How does a small helical protein grip a surface that is both greasy and positively charged? Our target, the bacterial very short patch repair endonuclease, presents aromatic rings among lysines and arginines. A binder must cover the rings without stranding the charges.

Target sequence: MVDTLTAAERSHRMSLIRSRNTGPELALRRALHAKGLRYRIHFRGLPGKPDIVFTRRRVVVFVNGCFWHGHKCPTGHIPKSNSAFWKNKVETNRKRDARNIRALRAAGWKVIVVWECGLRNRLAIGATAASVAGRIVTRGWPSPKY

Starting binder, with two helices: VEEIIRQMKETLDEMADAKEDYEQANKDVKKTSGGDGRFEKRIRDSALRQYEERELEYEELADELRKALQ

Here is the predicted structure of the unmutated complex.
Amino acid sequence: MVDTLTAAERSHRMSLIRSRNTGPELALRRALHAKGLRYRIHFRGLPGKPDIVFTRRRVVVFVNGCFWHGHKCPTGHIPKSNSAFWKNKVETNRKRDARNIRALRAAGWKVIVVWECGLRNRLAIGATAASVAGRIVTRGWPSPKY
Amino acid sequence: VEEIIRQMKETLDEMADAKEDYEQANKDVKKTSGGDGRFEKRIRDSALRQYEERELEYEELADELRKALQ
């Protein structure tokens, strides 16, 4: 890795890491919260480490980068240079995504995937939040088995 | 304790994957010295961010392990 960083450069990098939940994902979460939906983030106990977890409704939301997860949109385009490497990387990610989604669904979770291109600006974020909220609410509460 | 260790191992694997992506993307950026390189730089920066996020997660798990062993 970049192990030649000074202390100041390391501090700057850590500041950038701390901002990982800023911008579009944060705006999506705020919009969902404003609609009365309560969630957990950084929930590590589930396959694929979903970005947003609605534990009581058993719904998970993944916020996927279009390039890394192979979305069929202009943002998901694989550059021609070194395309074999990047195609293999994306295919590996797609296989992992499919495995995680199957495991989550087998455990009774509803899985919603949000693509980064649907969070491009304020209008898109609002439309995406409304769509996601509707899908969560229409699931209803899972029936207890006992 | 066993679950924390398992997650730490998984996080290390994810860091190694992100490092590989960064190294390849960085080579791609250097090859585009006469061109735009915008896609290559975006991929490089994204891979670095992924590595750093996994590094932070690893540090958090290490703290959890230390507390669990007290």
């Amino acid at each position: 890795m970049v192990d030649t960083l000074t202390a100041a450069e390391r501090s700057h990098r850590m500041s950038l890491i701390r901002s990982r939940n800023t911008g579009p994902e944060l705006a999506l979460r705020r919009a969902l919260h404003a609609k009365g939906l309560r969630y957990r983030i950084h929930f590590r106990g589930l396959p694929g480490k979903p970005d947003i977890v609605f534990t009581r409704r058993r719904v998970v939301v993944f916020v996927n980068g279009c390039f890394w997860h192979g979305h069929k949109c202009p943002t998901g385009h694989i550059p021609k240079s070194n395309s074999a490497f990047w195609k293999n990387k994306v295919e590996t990610n797609r296989k992992r995504d499919a495995r995680n989604i199957r495991a989550l669904r087998a455990a009774g979770w509803k899985v919603i995937v949000v693509w980064e291109c649907g969070l491009r600006n304020r209008l898109a974020i609002g439309a995406t939040a409304a769509s996601v909220a509707g899908r969560i609410v229409t699931r209803g509460w899972p029936s207890p088995k006992y | 304790v066993e679950e924390i260790i398992r997650q730490m191992k998984e996080t290390l694997d994810e860091m190694a994957d992100a490092k590989e992506d960064y190294e390849q993307a960085n080579k791609d950026v250097k090859k585009t010295s006469g061109g735009d390189g915008r896609f290559e730089k975006r991929i490089r920066d994204s891979a670095l961010r992924q590595y750093e996020e996994r590094e932070l997660e690893y540090e958090e798990l290490a703290d959890e392990l230390r507390k669990a062993l007290q």

Every structure here, and every gain, loss or tie, is estimated by computation rather than measured. Mutations always refer to the binder, and each variant is built on the running best and compared with it.

## Variant 1

We begin with K19W+D21I+Q50W. K19 touches target M1 and Q50 touches target W68, while D21 lies against the target's W68, W86 and K89, pairing with the lysine's charge. Predicted affinity decreases sharply. No reliable pose emerges, so we can only suspect the lost charge pair or the added bulk.

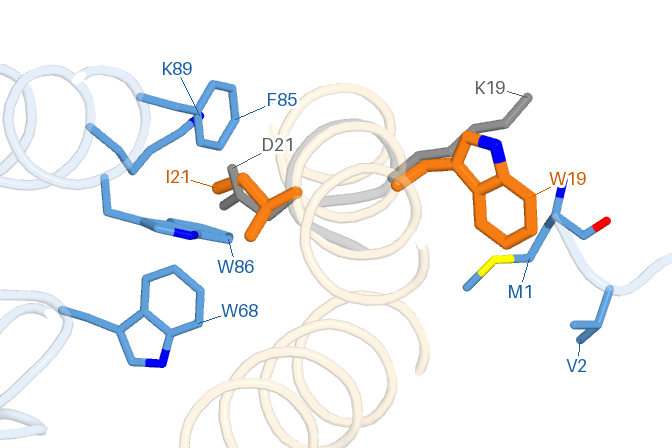
D21I and K19W laid onto the earlier pose near target M1, W68, W86 and K89, with old side chains gray, new ones orange and target residues blue. The close-ups each come from a single predicted structure, whose polar contacts are dashed; the text follows the consensus of the predictions, so the two can differ.

## Variant 2

Next is E20D+D21V+L61F. Besides D21, this alters contacts from E20 to target F85 and from L61 to target R44. It comes out far behind in the prediction, again without a credible pose. Both variants so far put a branched hydrocarbon at 21, a possible shared cause.

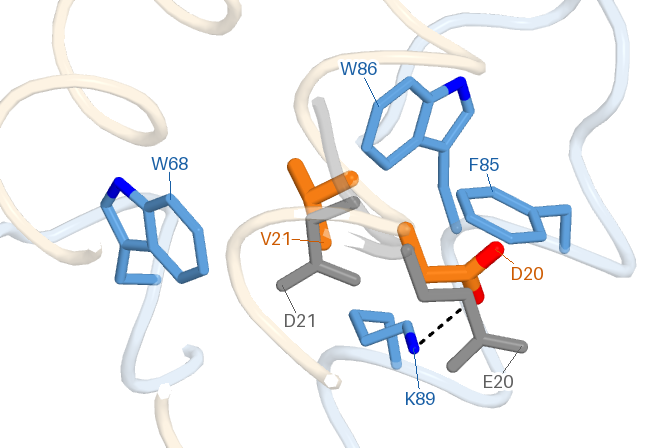
D21V and E20D near target W68, F85, W86 and K89.

## Variant 3

In D17H+E52Q+E60M, D17 and E60 only graze the target, whereas E52 touches target I17 and forms a salt bridge with R13. These mutations are expected to reduce affinity. Q52 and M60 find no lasting partner and the binder shifts. Removing three acids may weaken attraction to this basic surface.

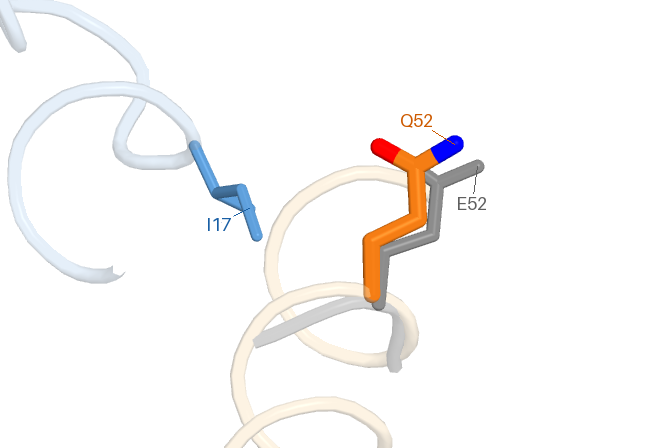
E52Q near target I17, with the old binder laid onto the new pose.

## Variant 4

Now consider Q24M+F39M. Q24 hydrogen-bonds to target N82 and rests on F85 and W86; F39 rests on target P79. Predicted affinity increases, making this the running best. Both methionines keep those neighbours, and in a shifted pose binder D28 gains a hydrogen bond to target S81. Flexible, nonpolar chains plausibly fit the rings well, though we cannot divide the credit.

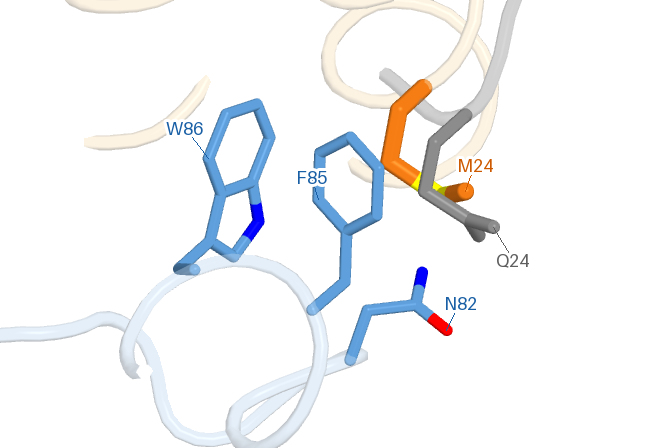
Q24M beside target N82, F85 and W86.

## Variant 5

I4E+Q7Y+M24D changes the unengaged I4, Q7 on target R44, and the new methionine over target F85 and W86. The variant comes out behind in the prediction. Y7 reaches more residues and D24 pairs with target K89, but binder D17 loses that same lysine. A charge probably makes a poor cover for aromatic rings.

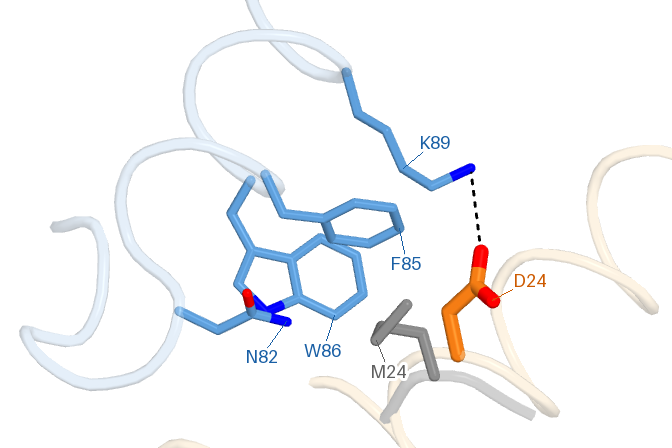
M24D beside target N82, F85, W86 and K89.

## Variant 6

Take D28Y+I43W+E52H. D28 hydrogen-bonds to target S81, N82 and W86, I43 nestles among target F67, W68, P79 and W86, and E52 currently has no steady partner. Predicted affinity decreases steeply, and the complex cannot be placed with confidence. Tryptophan may simply be too large for the isoleucine's niche.

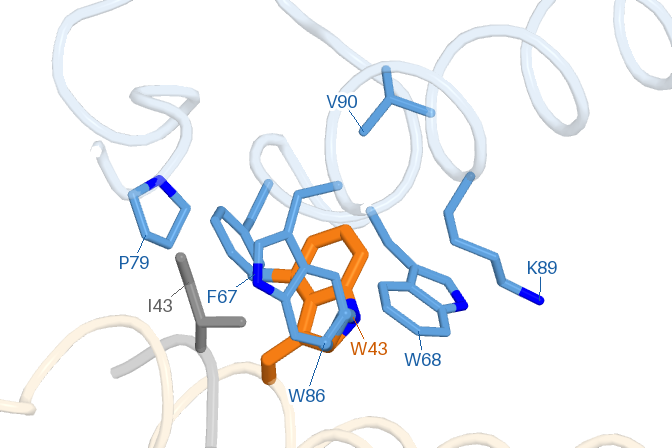
I43W among target F67, W68, P79 and W86.

## Variant 7

E14K+D21W replaces two acids that pair with target lysines, K49 and K89 respectively. It is expected to reduce affinity greatly. W21 touches a broad patch, including target F67 and V90, but both residues' salt bridges vanish and binder I43 leaves target W68. The extra surface apparently cannot repay that disruption.

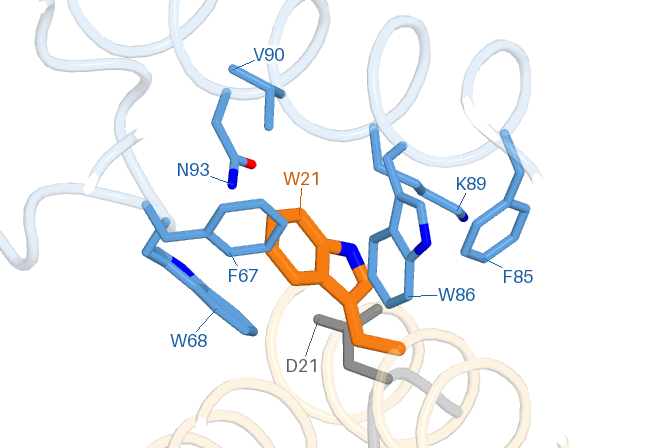
D21W among target F67, W68, W86, K89 and V90.

## Variant 8

With E40A+E53L+E55M we move to the margins: E40 brushes target P79, and the others have no steady contact. Predicted affinity is essentially unchanged, and the running best stays. M55 only skims target M14 and I17, so the added nonpolar surface presumably buries little.

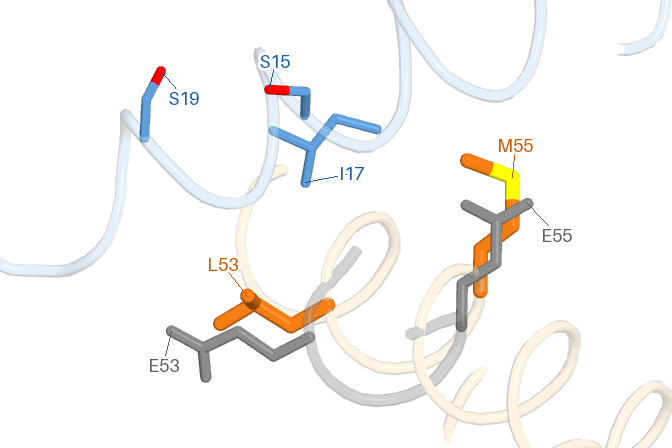
E55M and E53L near target S15, I17 and S19.

## Variant 9

E14D+A25K+E40F involves E14's salt bridge to target K49, A25's contact with target W86, and the marginal E40. This one comes out far behind in the prediction, with no dependable pose. Aspartate might fall short of K49, or lysine might crowd W86.

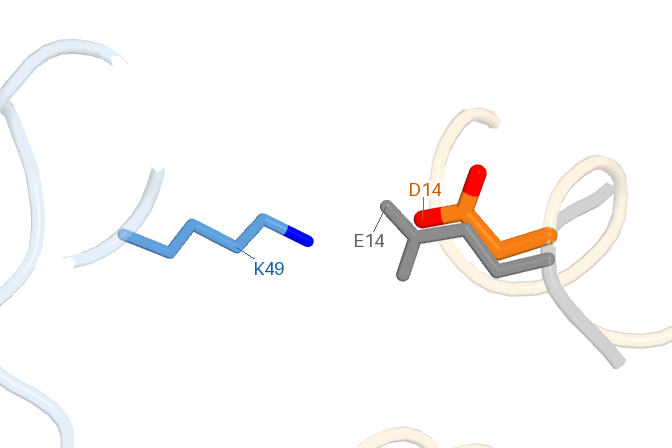
E14D near target K49, laid onto the earlier pose.

## Variant 10

In E10Y+E14Y+E64L, all three glutamates form salt bridges, the first two with target K49 and the last with target R44. Predicted affinity decreases. The replacements make glancing contact at most, and new bridges elsewhere in the shifted pose seem not to compensate.

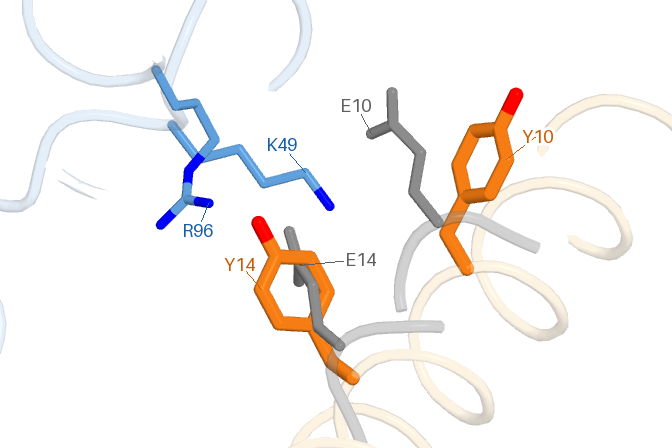
E14Y and E10Y near target K49 and R96.

## Variant 11

D21P+A25V+E57I alters D21 at the target's tryptophans and K89, A25 on target W86, and E57's bridge to target K49. A large decrease in affinity is predicted. P21 and V25 still touch the rings, but the charge pairs at 21 and 57 are gone, as is binder D28's hydrogen bond to target W86. Proline may also distort the helix.

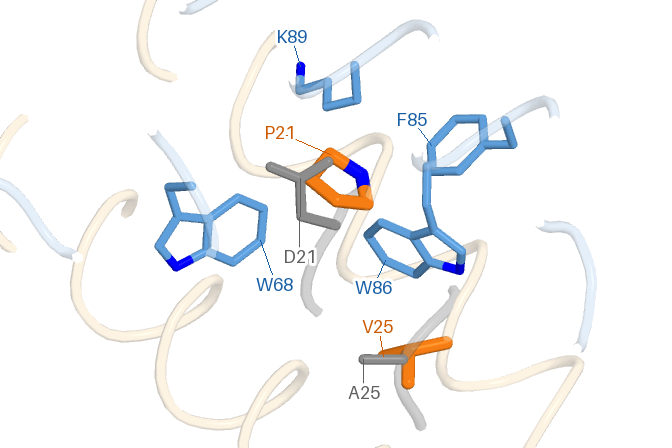
D21P and A25V beside target W68, F85, W86 and K89.

## Variant 12

Now D28W+D36E+E40Q. D28 hydrogen-bonds to target S81, N82 and W86, D36 has no steady partner, and E40 brushes target P79. The variant comes out ahead in the prediction and becomes the running best. W28 lies against target S81 and N82, E36 hydrogen-bonds to the backbone of K80 and S81, and Q40 also bonds to S81. Together they likely secure this loop, whose exposed backbone offers polar partners.

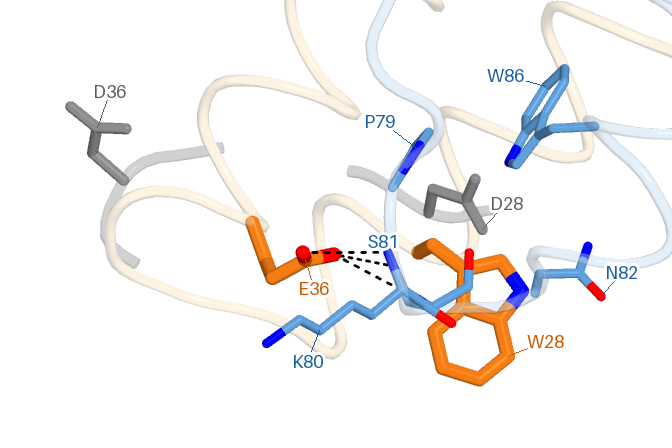
D28W and D36E along target P79, K80, S81, N82 and W86.

## Variant 13

In A25I+E55Y+R66M, A25 touches target W86, E55 now contacts target H12 and L16, and R66 is free. The mutations are expected to reduce affinity substantially. Y55 moves to target R10 and M14. I25 keeps target W86, but binder D21 loses it, suggesting that bulk at 25 disturbs its neighbours.

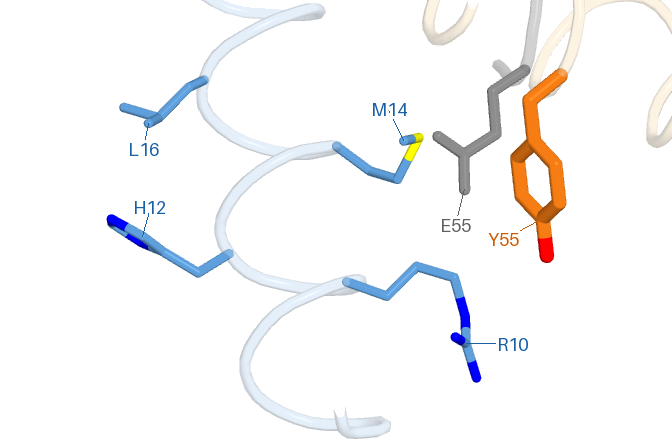
E55Y near target R10, H12, M14 and L16.

## Variant 14

M24Y+W28M+M39Q revisits M24 on target F85 and W86, W28 on target S81 and N82, and M39 on target H77 and P79. Predicted affinity decreases. Y24 and Q39 each add a hydrogen bond, but M28 scarcely reaches the loop and binder Q40 lets go of target S81. A looser hold on the loop may explain it.

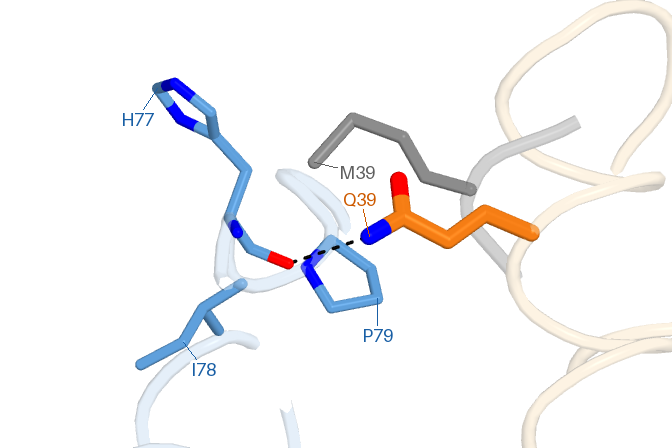
M39Q beside target H77, I78 and P79.

## Variant 15

In V1P+D21N+G37R, only D21 has steady contacts, with target W68, W86 and K89. The combination is expected to enhance affinity, and we carry it forward. N21 keeps those neighbours and hydrogen-bonds to K89. A neutral amide may be cheaper to bury beside tryptophans while still satisfying the lysine. P1 and R37 stay unengaged but could contribute indirectly.

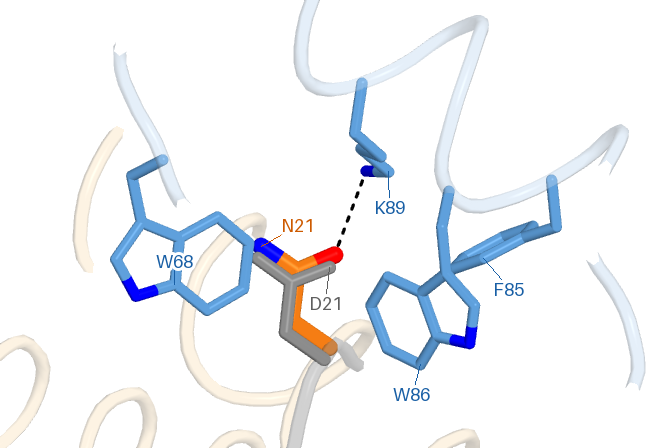
D21N beside target W68, F85, W86 and K89.

## Variant 16

N21L+L56W+E60F replaces that asparagine, along with L56 on target M14 and E60, now paired with target R18. It comes out behind in the prediction. L21 loses target W86 and cannot hydrogen-bond to K89, and binder D17 and E20 lose that lysine too. The new aromatics hardly engage. Position 21 again seems to need polarity.

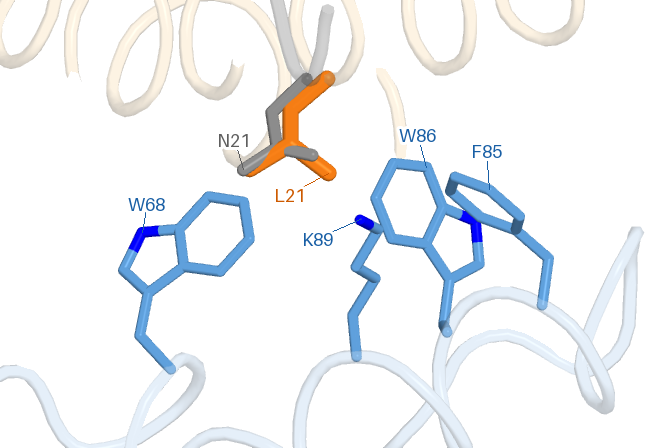
N21L beside target W68, F85, W86 and K89.

## Variant 17

W28Q+E36D changes two residues on the target loop, W28 at S81 and N82, and E36 at P79 through S81. Predicted affinity holds about level, so neither is kept. Q28 hydrogen-bonds to target S81 and D36 retains the backbone bonds, suggesting that several side chains can serve this loop.

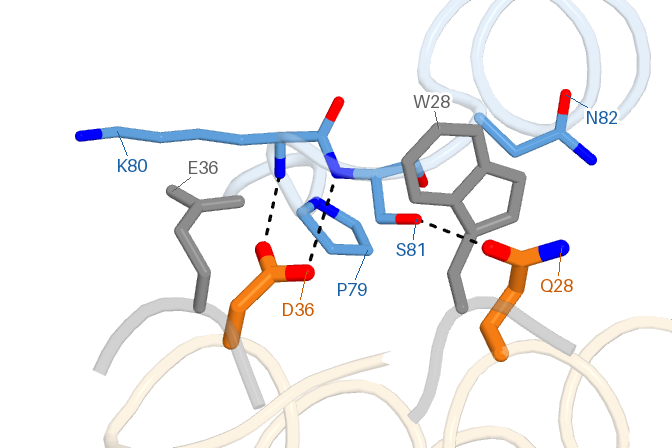
E36D and W28Q along target P79, K80, S81 and N82.

## Variant 18

In Y22S+L48S+E59F, the first two residues have no steady contact and E59 grazes target R10. The prediction is roughly a tie, and the running best stands. F59 gains target L5, R10, R13 and M14, yet these contacts bring no evident net benefit.

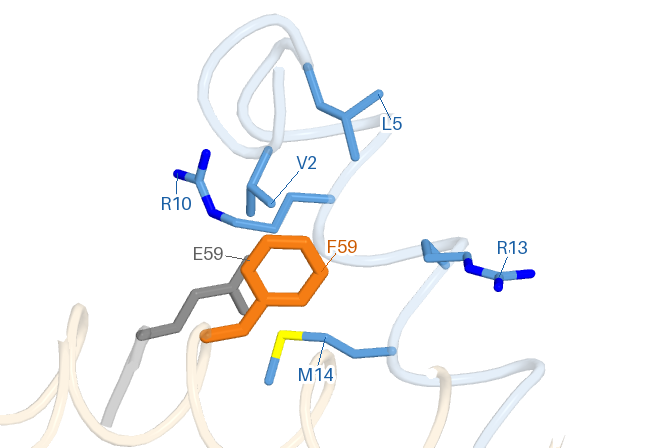
E59F near target L5, R10, R13 and M14.

## Variant 19

E20Q+E52K+E64P removes salt bridges to target K89, R13 and R44, respectively. Little change in affinity is expected, and we keep the running best. Q20 still hydrogen-bonds to K89, K52 settles against target L16 in a shifted pose, and P64 disengages. The bridges at 52 and 64 appear dispensable here.

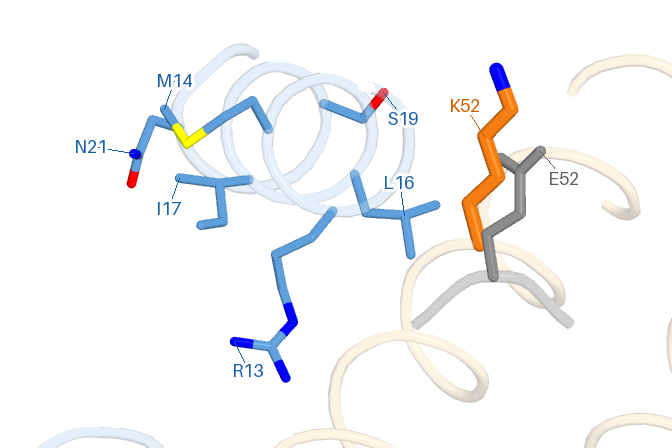
E52K near target R13, L16 and I17.

## What this target asks for

The overall best is variant 15, far ahead of the start in the prediction, with a confidently modelled interface. It carries V1P+D21N+Q24M+D28W+D36E+G37R+F39M+E40Q.

Final sequence: PEEIIRQMKETLDEMADAKENYEMANKWVKKTSGGERRMQKRIRDSALRQYEERELEYEELADELRKALQ

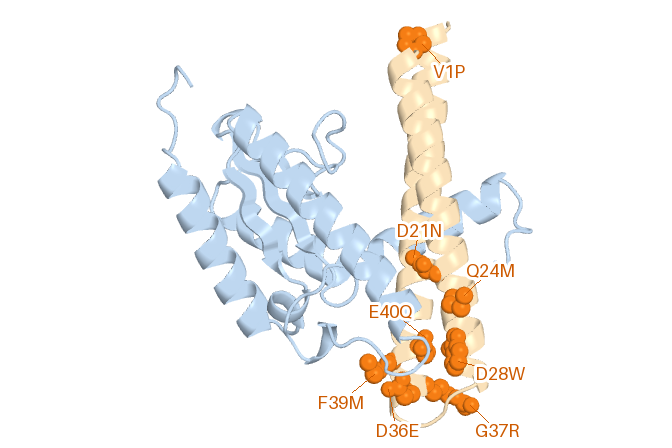
The final complex, with the target pale blue, the binder pale orange and mutated side chains as orange spheres.

Since mutations came in groups, the lessons for single positions are inferences. Against target W68, F85 and W86, the predictions favor methionine at binder 24, alanine at 25 and isoleucine at 43. At 21 they favor a small polar residue that can engage target K89, preferably asparagine.

Along the target loop from H77 to N82, they favor methionine at 39, hydrogen-bonding side chains at 36 and 40, and tryptophan or glutamine at 28. Glutamates at 14 and 57 suit target K49, while the outer salt bridges look more negotiable.

The things to avoid are nonpolar residues at 21, a charge at 24, added bulk at 25 or 43, and trading the acids around target K49 for greasy side chains.